Interviewer: The target is a RidA family protein with this sequence: MPAPQECRPHPAHHAVPSPPETHPTKRSRIVETKAFNPWSWQDQFDFSQAVEVSGVQRTVYCAGQISCDANGKSLYPGDMEAQFHRALDNLEQVLDRAGGLKLADVVRLNYYVTDVPAFLEAVPKVGARLQAAGCKPASTVLCVLGLAQPESMIGLEATACA

The starting design is a 76-residue minibinder: SMSKAELTEEVSRMLREREAQALSIPGLTEEKREKIRAAFDKMRAFLDRLSKSDSAEAKTLLERLYQLLQHIKFVV

This is the structural model for those sequences.
């Protein structure tokens, strides 16, 4: 008599499955972040004064991202808003290649800019994208005389956690 | 909480101080000095535009410039 192939799970009498009564709250298995802001002036910007991260399984440190194509050719000279968006596009590609991470997983984002007025005018226009992505990291801004490419006006350095 | 006039005065002072600090770095080439002056000239022109505008957007940008200058470093 052939054993029915009904794949009866082998009940290990030794281990009762944990009662599934605990719905998978999807908690405790994910990265948790907390923002800490001892004052409020940053509320008008898209960053937190500190971000605590707990439950981290892995940390991804990204190389600086600038406005360039896949061959490293500079794009959008003179256009801070376009360069900012392209640097974010490149960052998203890097994060995706690193295991499907998103801008929301970025916990530290540093900015290197060569033109402060242009940066400040672009921030509200690009900030909507950061808000929509849930990207509210700890951040630093440095004004630099130049980046690796002479046409680059902005560089982004991110750290992400999952 | 600062008035636009107070912000303008403070930003102007901060730009002078930060430019003087950047130009005092030893070993700067004339090319780098010129880039520093140009960057600060651009920020002063921006400040002048914002100070003369009555728009809410100009005050928001002035507040952002003020906050950025408190926390930004200029690296040569």
């Amino acid at each position: 008599m052939p054993a029915p192939q009904e794949c009866r799970p082998h009940p290990a009498h030794h281990a009762v499955p944990s009662p599934p009564e605990t719905h998978p709250t999807k908690r405790s298995r994910i990265v948790e972040t907390k923002a800490f802001n001892p004052w409020s002036w940053q509320d008008q910007f898209d960053f937190s004064q500190a971000v605590e991260v707990s439950g981290v399984q892995r940390t991804v440190y990204c190389a600086g991202q600038i406005s360039c194509d896949a061959n490293g050719k500079s794009l959008y000279p003179g256009d801070m808003e376009a360069q900012f968006h392209r640097a974010l596009d490149n960052l998203e590609q890097v994060l995706d290649r690193a295991g499907g991470l998103k801008l929301a997983d970025v916990v530290r984002l540093n900015y290197y800019v060569t033109d402060v007025p242009a940066f400040l005018e672009a921030v509200p226009k690009v900030g909507a994208r950061l808000q929509a992505a849930g990207c509210k990291p700890a951040s630093t801004v440095l004004c630099v005389l130049g980046l690796a490419q002479p046409e680059s006006m902005i560089g982004l350095e991110a750290t992400a956690c999952a | 909480s600062m008035s636009k006039a107070e912000l303008t005065e403070e930003v102007s002072r901060m730009l002078r101080e930060r430019e003087a600090q950047a130009l005092s770095i030893p070993g700067l080439t004339e090319e780098k000095r010129e880039k520093i002056r140009a960057a600060f000239d651009k920020m002063r022109a921006f400040l002048d535009r914002l100070s003369k505008s009555d728009s809410a957007e100009a005050k928001t940008l002035l507040e952002r410039l003020y906050q950025l200058l408190q926390h930004i470093k200029f690296v040569v």

Where do they meet?

Designer: Every structure is computed, and every effect comes from comparing predicted interfaces, not from measurement. The target offers an aromatic patch at Trp41 and Phe45, beside Gln44; a largely helical stretch from Asp115 to Glu121; and a strand from Val141 leading to Leu145. Those residues, and all numbered above 100, are the target's; the rest are the binder's. The binder uses its second and third helices and a short terminal strand.

Interviewer: Taking that design as the parent sequence, what about arginine in place of Lys42 and histidine in place of Phe74?

Designer: Lys42 forms a salt bridge with Asp115, and Phe74 rests against Cys143. The mutant ranks lower. Arginine keeps the bridge and adds a hydrogen bond to the Thr114 backbone, but histidine makes no lasting contact, and Lys73 loses its backbone bond to Cys143. The more polar ring may unsettle the strand.

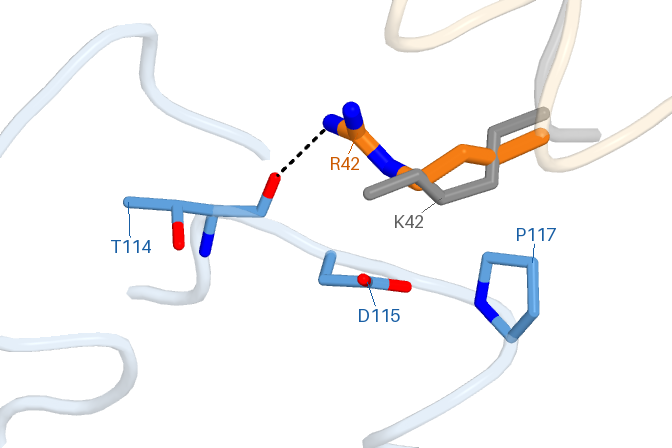
Arginine in place of Lys42 near Thr114, Asp115 and Pro117, with the old side chain gray, the new orange and target residues blue. In every panel, a dashed line is a polar contact in that particular model; a bond that most other predictions lack is treated as absent in the text.

Interviewer: And asparagine in place of Phe46, with isoleucine in place of Val75?

Designer: Phe46 lies against Pro117 and Glu121; Val75 touches Leu142 and pairs backbones with Cys143. The predicted loss is large. Asparagine trades the ring's packing for a hydrogen bond to Asp115, whose bridge to Lys42 disappears. Isoleucine keeps only the backbone bond. Lost nonpolar contact probably matters.

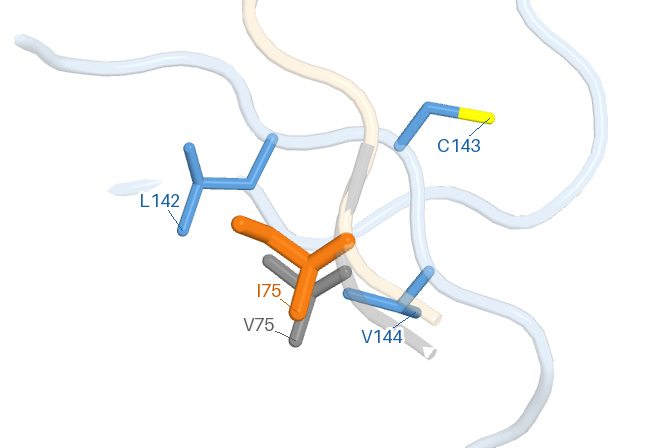
Isoleucine in place of Val75, beside target Leu142, Cys143 and Val144.

Interviewer: What of valine in place of Lys32 and alanine in place of Phe46?

Designer: Lys32 touches Leu145, while Phe46 covers Pro117 and Glu121. This pair is expected to reduce affinity sharply. Valine hardly reaches Leu145, and alanine retains only Pro117, so both may be too short.

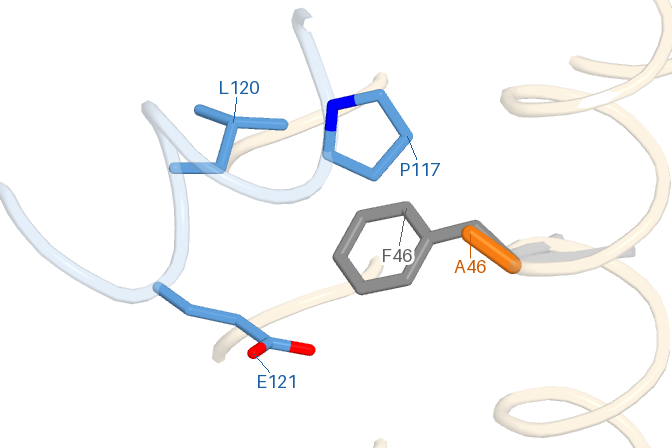
Alanine in place of Phe46, facing target Pro117, Leu120 and Glu121.

Interviewer: Glutamate in place of Leu61 and leucine in place of Arg64?

Designer: Leu61 sits against Leu120 and Glu121, and Arg64 against Phe45. The mutant ranks far lower. Leu64 meets Gln44 and Phe45, but Glu61 holds no contact. A carboxylate plausibly suits neither greasy Leu120 nor acidic Glu121.

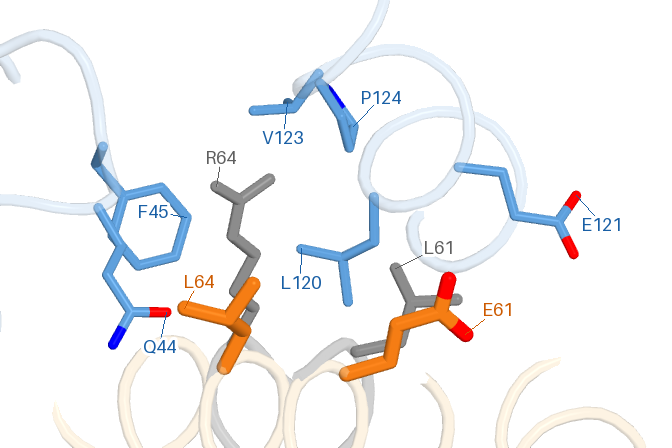
Glutamate in place of Leu61 and leucine in place of Arg64, near target Phe45, Leu120 and Glu121.

Interviewer: How about tyrosine in place of Lys42 and valine in place of Gln67?

Designer: Lys42 pairs with Asp115; Gln67 leans on Trp41 and Phe45. It is a predicted loss. Valine keeps both aromatic contacts, and tyrosine hydrogen-bonds to Asp115 and touches Pro117. However, the Asp115 salt bridge goes, as does the one between Arg49 and Glu121, which may account for the cost.

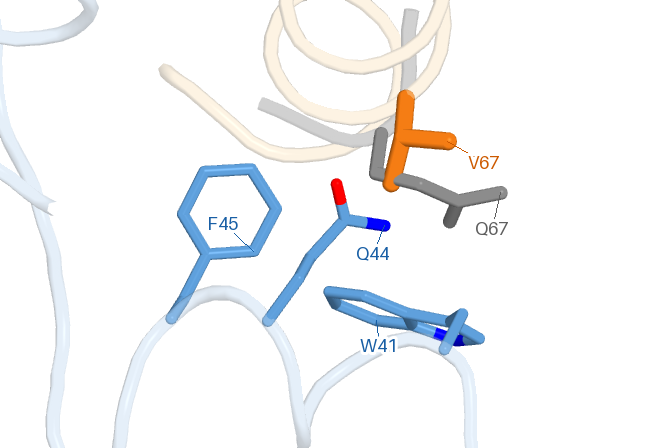
Valine in place of Gln67, by target Trp41, Gln44 and Phe45.

Interviewer: Tyrosine in place of Arg64, with serine in place of Lys73?

Designer: Arg64 touches Phe45; Lys73 touches Leu142 and bonds to the Cys143 backbone. The ranking is about the same. Tyrosine spreads over Gln44, Phe45 and Pro124, while serine leaves Leu142 but keeps the backbone bond. The changes may offset each other.

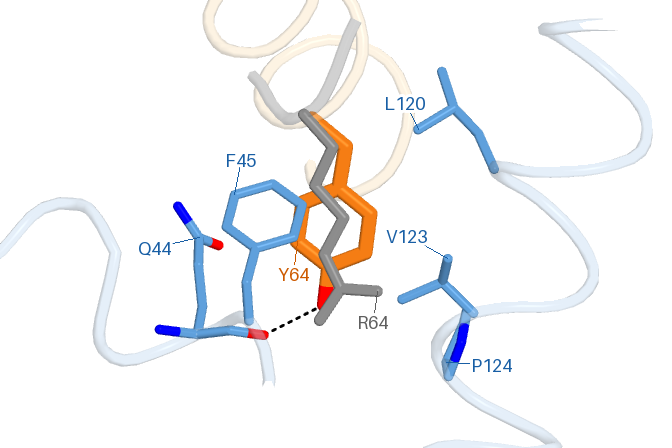
Tyrosine in place of Arg64, near target Gln44, Phe45 and Pro124.

Interviewer: What follows from asparagine in place of Arg64 and tyrosine in place of Ile72?

Designer: Arg64 meets Phe45, and Ile72 nestles against Val141, Leu142 and Cys143. The pair is expected to reduce affinity. Asparagine keeps Phe45 and hydrogen-bonds to Gln44, but tyrosine retains only Val141, and the Lys73 backbone bond disappears. The ring seems to fit poorly beside the strand.

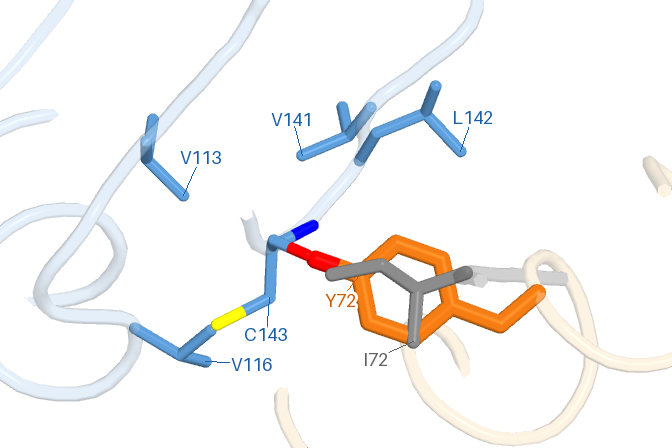
Tyrosine in place of Ile72, beside target Val141, Leu142 and Cys143.

Interviewer: Glutamate in place of Arg64 and leucine in place of Phe74?

Designer: The originals touch Phe45 and Cys143, respectively. This mutant ranks lower. Glutamate still meets Phe45, but Leu74 has no stable contact and Ile72 slips off Cys143. Leucine may lack the reach of the phenyl ring.

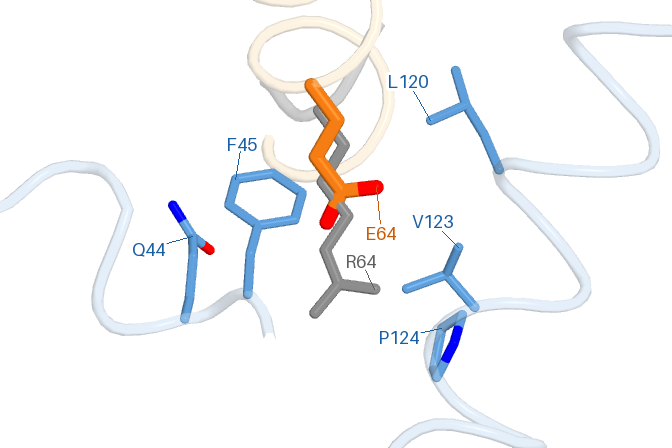
Glutamate in place of Arg64, near target Gln44, Phe45 and Leu120.

Interviewer: And tryptophan in place of Phe46, with tyrosine in place of Leu65?

Designer: Phe46 contacts Pro117 and Glu121, and Leu65 contacts Leu120. The prediction is a loss. Tryptophan adds Leu120 and a hydrogen bond to Glu121, and tyrosine keeps Leu120. Yet contacts with Val141, Leu142 and Leu145 drop away elsewhere, suggesting that the combined bulk shifts the binder.

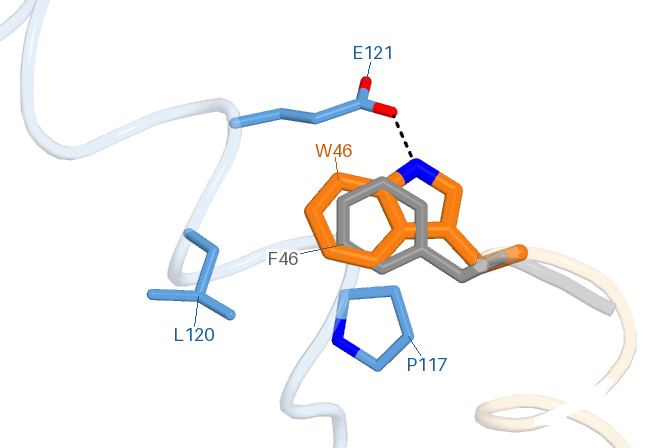
Tryptophan in place of Phe46, facing target Pro117, Leu120 and Glu121.

Interviewer: What about valine in place of Ile36 and glutamate in place of Lys73?

Designer: Ile36 grazes Leu145; Lys73 touches Leu142 and pairs with the Cys143 backbone. This is a predicted gain, and both mutations enter the parent sequence. The new residues make the same contacts, which leaves the gain unexplained.

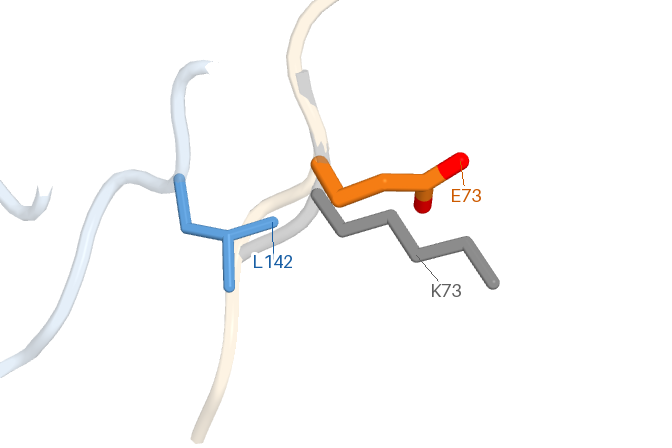
Glutamate in place of Lys73, beside target Leu142.

Interviewer: Phenylalanine in place of Leu65 and isoleucine in place of Gln67?

Designer: In this parent, Leu65 touches Leu120 and Gln67 touches Trp41. The pair is expected to enhance affinity, and both carry forward. Phe65 adds Val116, Ile67 adds Phe45, and Phe46 now reaches Leu120. Fuller hydrophobic coverage is the likely reason, though neither mutation can be credited alone.

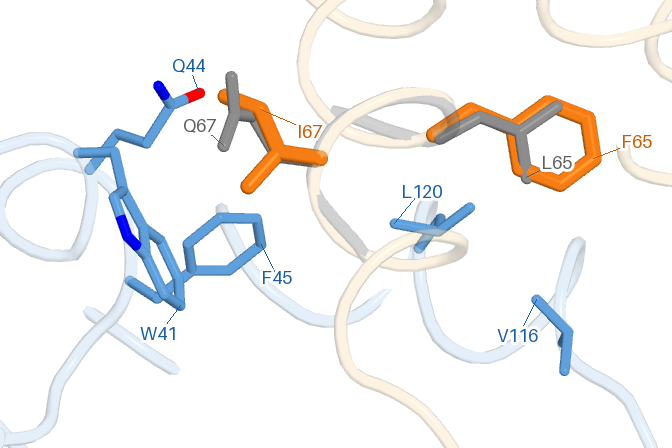
Phenylalanine in place of Leu65 and isoleucine in place of Gln67, near target Trp41, Phe45, Val116 and Leu120.

Interviewer: How does tyrosine in place of Phe46 fare with serine in place of Arg64?

Designer: Phe46 covers Pro117, Leu120 and Glu121; Arg64 now lies against Gln44 and Phe45, hydrogen-bonding to the former. Predicted affinity is essentially unchanged. Tyrosine keeps the packing and bonds to Glu121, while serine keeps only the Gln44 bond. Arg49 loses its bridge to Glu121, perhaps cancelling any benefit.

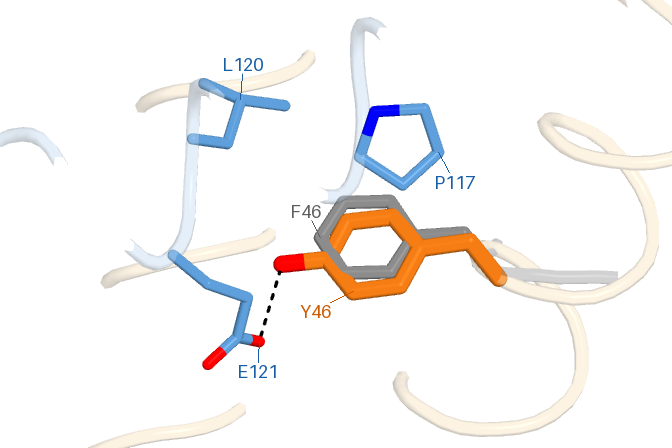
Tyrosine in place of Phe46, facing target Pro117, Leu120 and Glu121.

Interviewer: Serine in place of Arg64, with lysine back in place of Glu73?

Designer: Arg64 engages Gln44 and Phe45, and Glu73 engages Leu142 and Cys143. The mutant ranks about level. Serine still reaches both partners, and lysine keeps the backbone bond without touching Leu142. Neither position appears to need a particular charge.

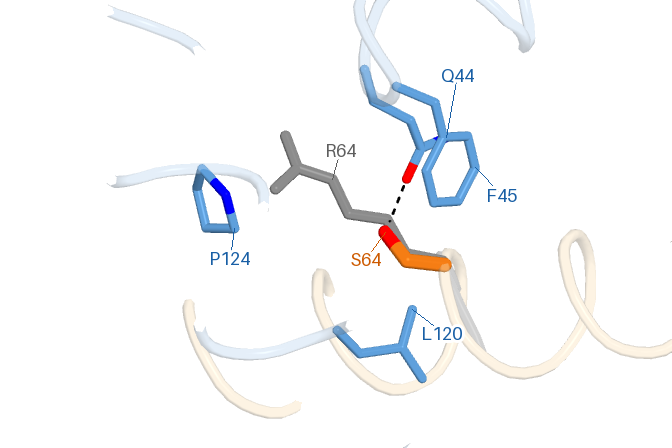
Serine in place of Arg64, near target Gln44 and Phe45.

Interviewer: And isoleucine in place of Arg64 with leucine in place of Ile67?

Designer: Arg64 bonds to Gln44 and touches Phe45; Ile67 spans Trp41 and Phe45. A loss is predicted. Leucine keeps both rings, while Ile64 meets Phe45 and Leu120 without the Gln44 bond, and Leu61 leaves Leu120. The missing bond or the altered packing could be responsible.

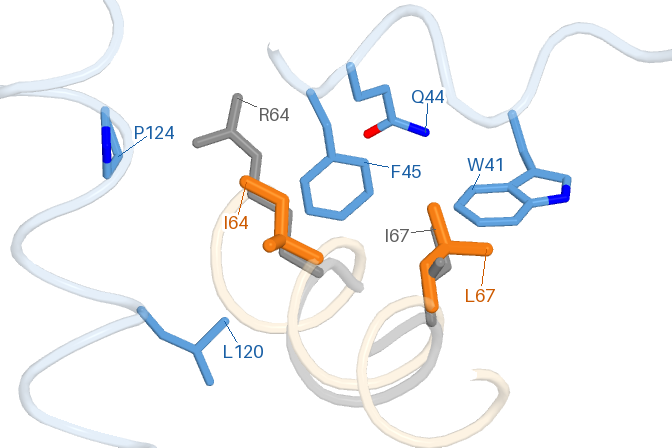
Isoleucine in place of Arg64 and leucine in place of Ile67, by target Trp41, Gln44 and Phe45.

Interviewer: What of serine in place of Arg64 and tyrosine in place of Phe74?

Designer: Arg64 contacts Gln44 and Phe45, and Phe74 contacts Cys143. The mutant ranks lower. Both replacements keep those partners, but Val75 comes off Leu142. Since serine is tolerated in other mutants, the added hydroxyl at position 74 is the likelier cause.

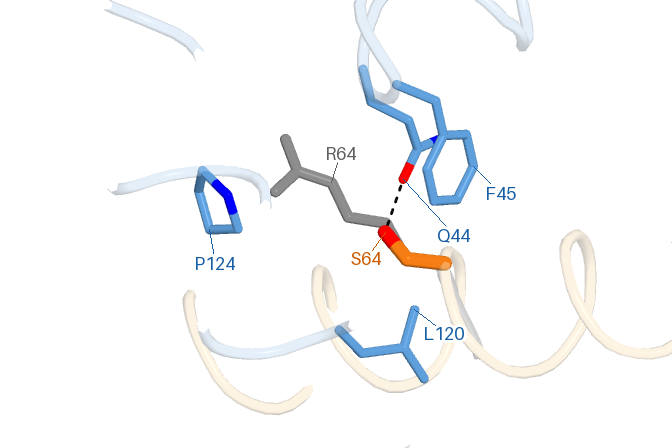
Serine in place of Arg64, with target Gln44, Phe45 and Pro124.

Interviewer: Glycine in place of Arg64 and proline in place of Val75?

Designer: Arg64 meets Gln44 and Phe45; Val75 touches Leu142 and bonds to the Cys143 backbone. This is expected to reduce affinity greatly. Glycine only brushes Phe45 and Leu120. Proline keeps Leu142 but loses the bond, as fits a residue with no amide hydrogen. Strand pairing probably suffers, and glycine may also loosen the helix.

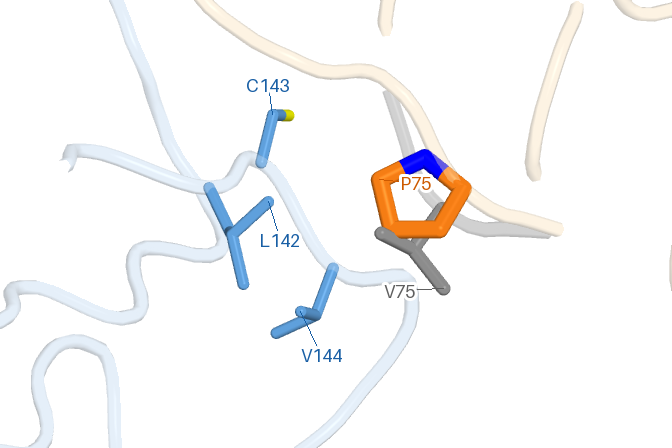
Proline in place of Val75, beside target Leu142, Cys143 and Val144.

Interviewer: How about isoleucine in place of Ala39 and serine in place of Arg64?

Designer: Ala39 has no regular partner, while Arg64 contacts Gln44 and Phe45. The mutant ranks higher and becomes the parent sequence. Isoleucine reaches Cys143 and Leu145, and serine keeps the Gln44 bond, although Ile67 leaves Phe45 and Leu68 leaves Val141. Earlier mutants with Ser64 show no gain, so the new hydrophobic packing at position 39 is the likely source.

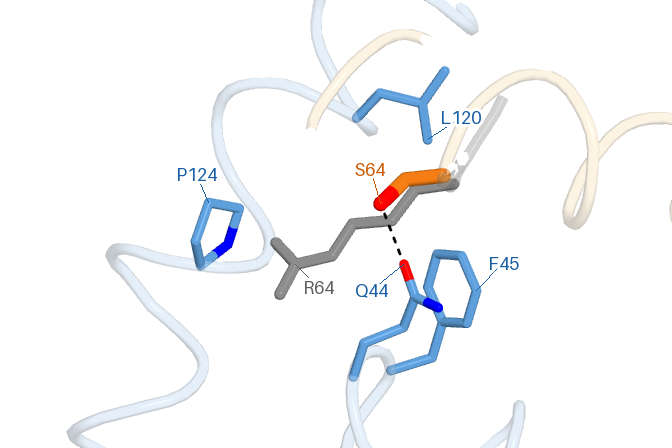
Serine in place of Arg64, near target Gln44, Phe45 and Leu120.

Interviewer: Alanine in place of Ser24 and methionine in place of Lys59?

Designer: Neither original has a lasting target contact. No real change is predicted, so the parent stays. Ile67 regains Phe45, but both new residues remain off the interface, probably explaining the indifference.

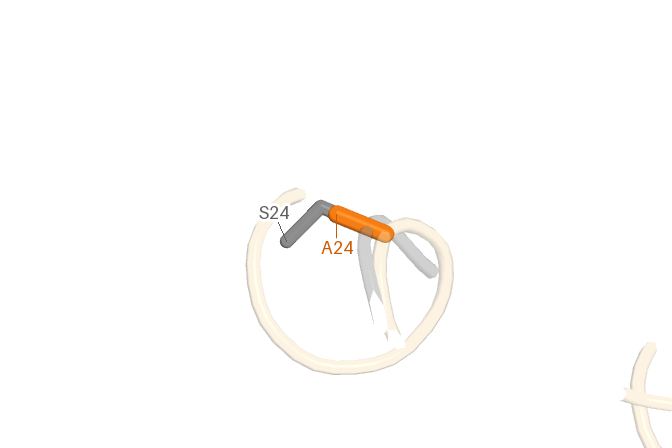
Alanine in place of Ser24, with no target residue close enough to show.

Interviewer: And serine in place of Thr29 with aspartate in place of Ser53?

Designer: Both sit in loops without a consistent target partner. The mutant ranks alongside the parent and is not kept. The replacements find no partner either, so they presumably matter little to the interface.

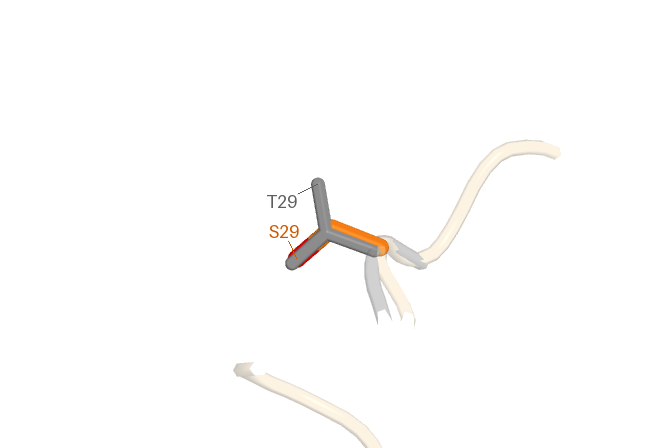
Serine in place of Thr29, with no target residue near enough to draw.

Interviewer: Which design ranks highest overall?

Designer: The one carrying Val36, Ile39, Ser64, Phe65, Ile67 and Glu73. It shows a large predicted gain over the start, and its interface is modelled with confidence: SMSKAELTEEVSRMLREREAQALSIPGLTEEKREKVRAIFDKMRAFLDRLSKSDSAEAKTLLESFYILLQHIEFVV

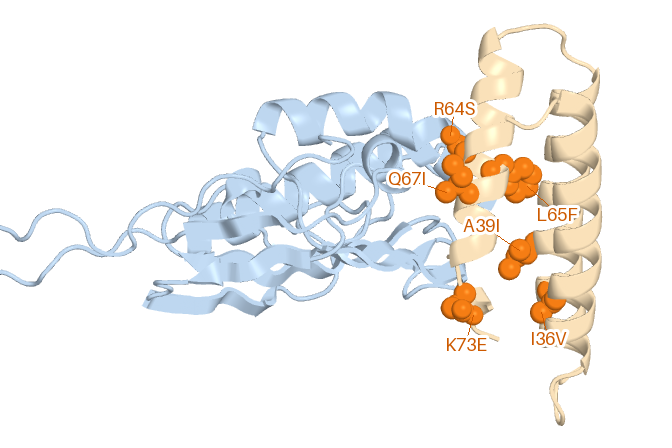
The final complex, with the target pale blue, the binder pale orange and side chains that differ from the start as orange spheres.

Interviewer: So what does this target want from a binder?

Designer: The predictions favor a short strand whose backbone pairs with target Cys143 through positions 73 and 75. The side chain at 73 can vary, but Ile72, Phe74 and Val75 are best kept, with isoleucine at 39 reaching Cys143 and Leu145.

Over the target's helical stretch, they favor phenylalanine or tyrosine at 46 and hydrophobic Met43, Leu61, Phe65 and Leu68, bordered by Lys42 and Arg49 pairing with Asp115 and Glu121. At the aromatic patch, Ile67 and His71 cover Trp41, and a small polar residue bonding to Gln44 suffices at 64.

Because the mutations come in pairs, individual blame is inferred. Still, the predictions argue against shrinking residue 46, combining tryptophan there with tyrosine at 65, putting an acid at 61, giving up both salt bridges, or interrupting the strand with proline.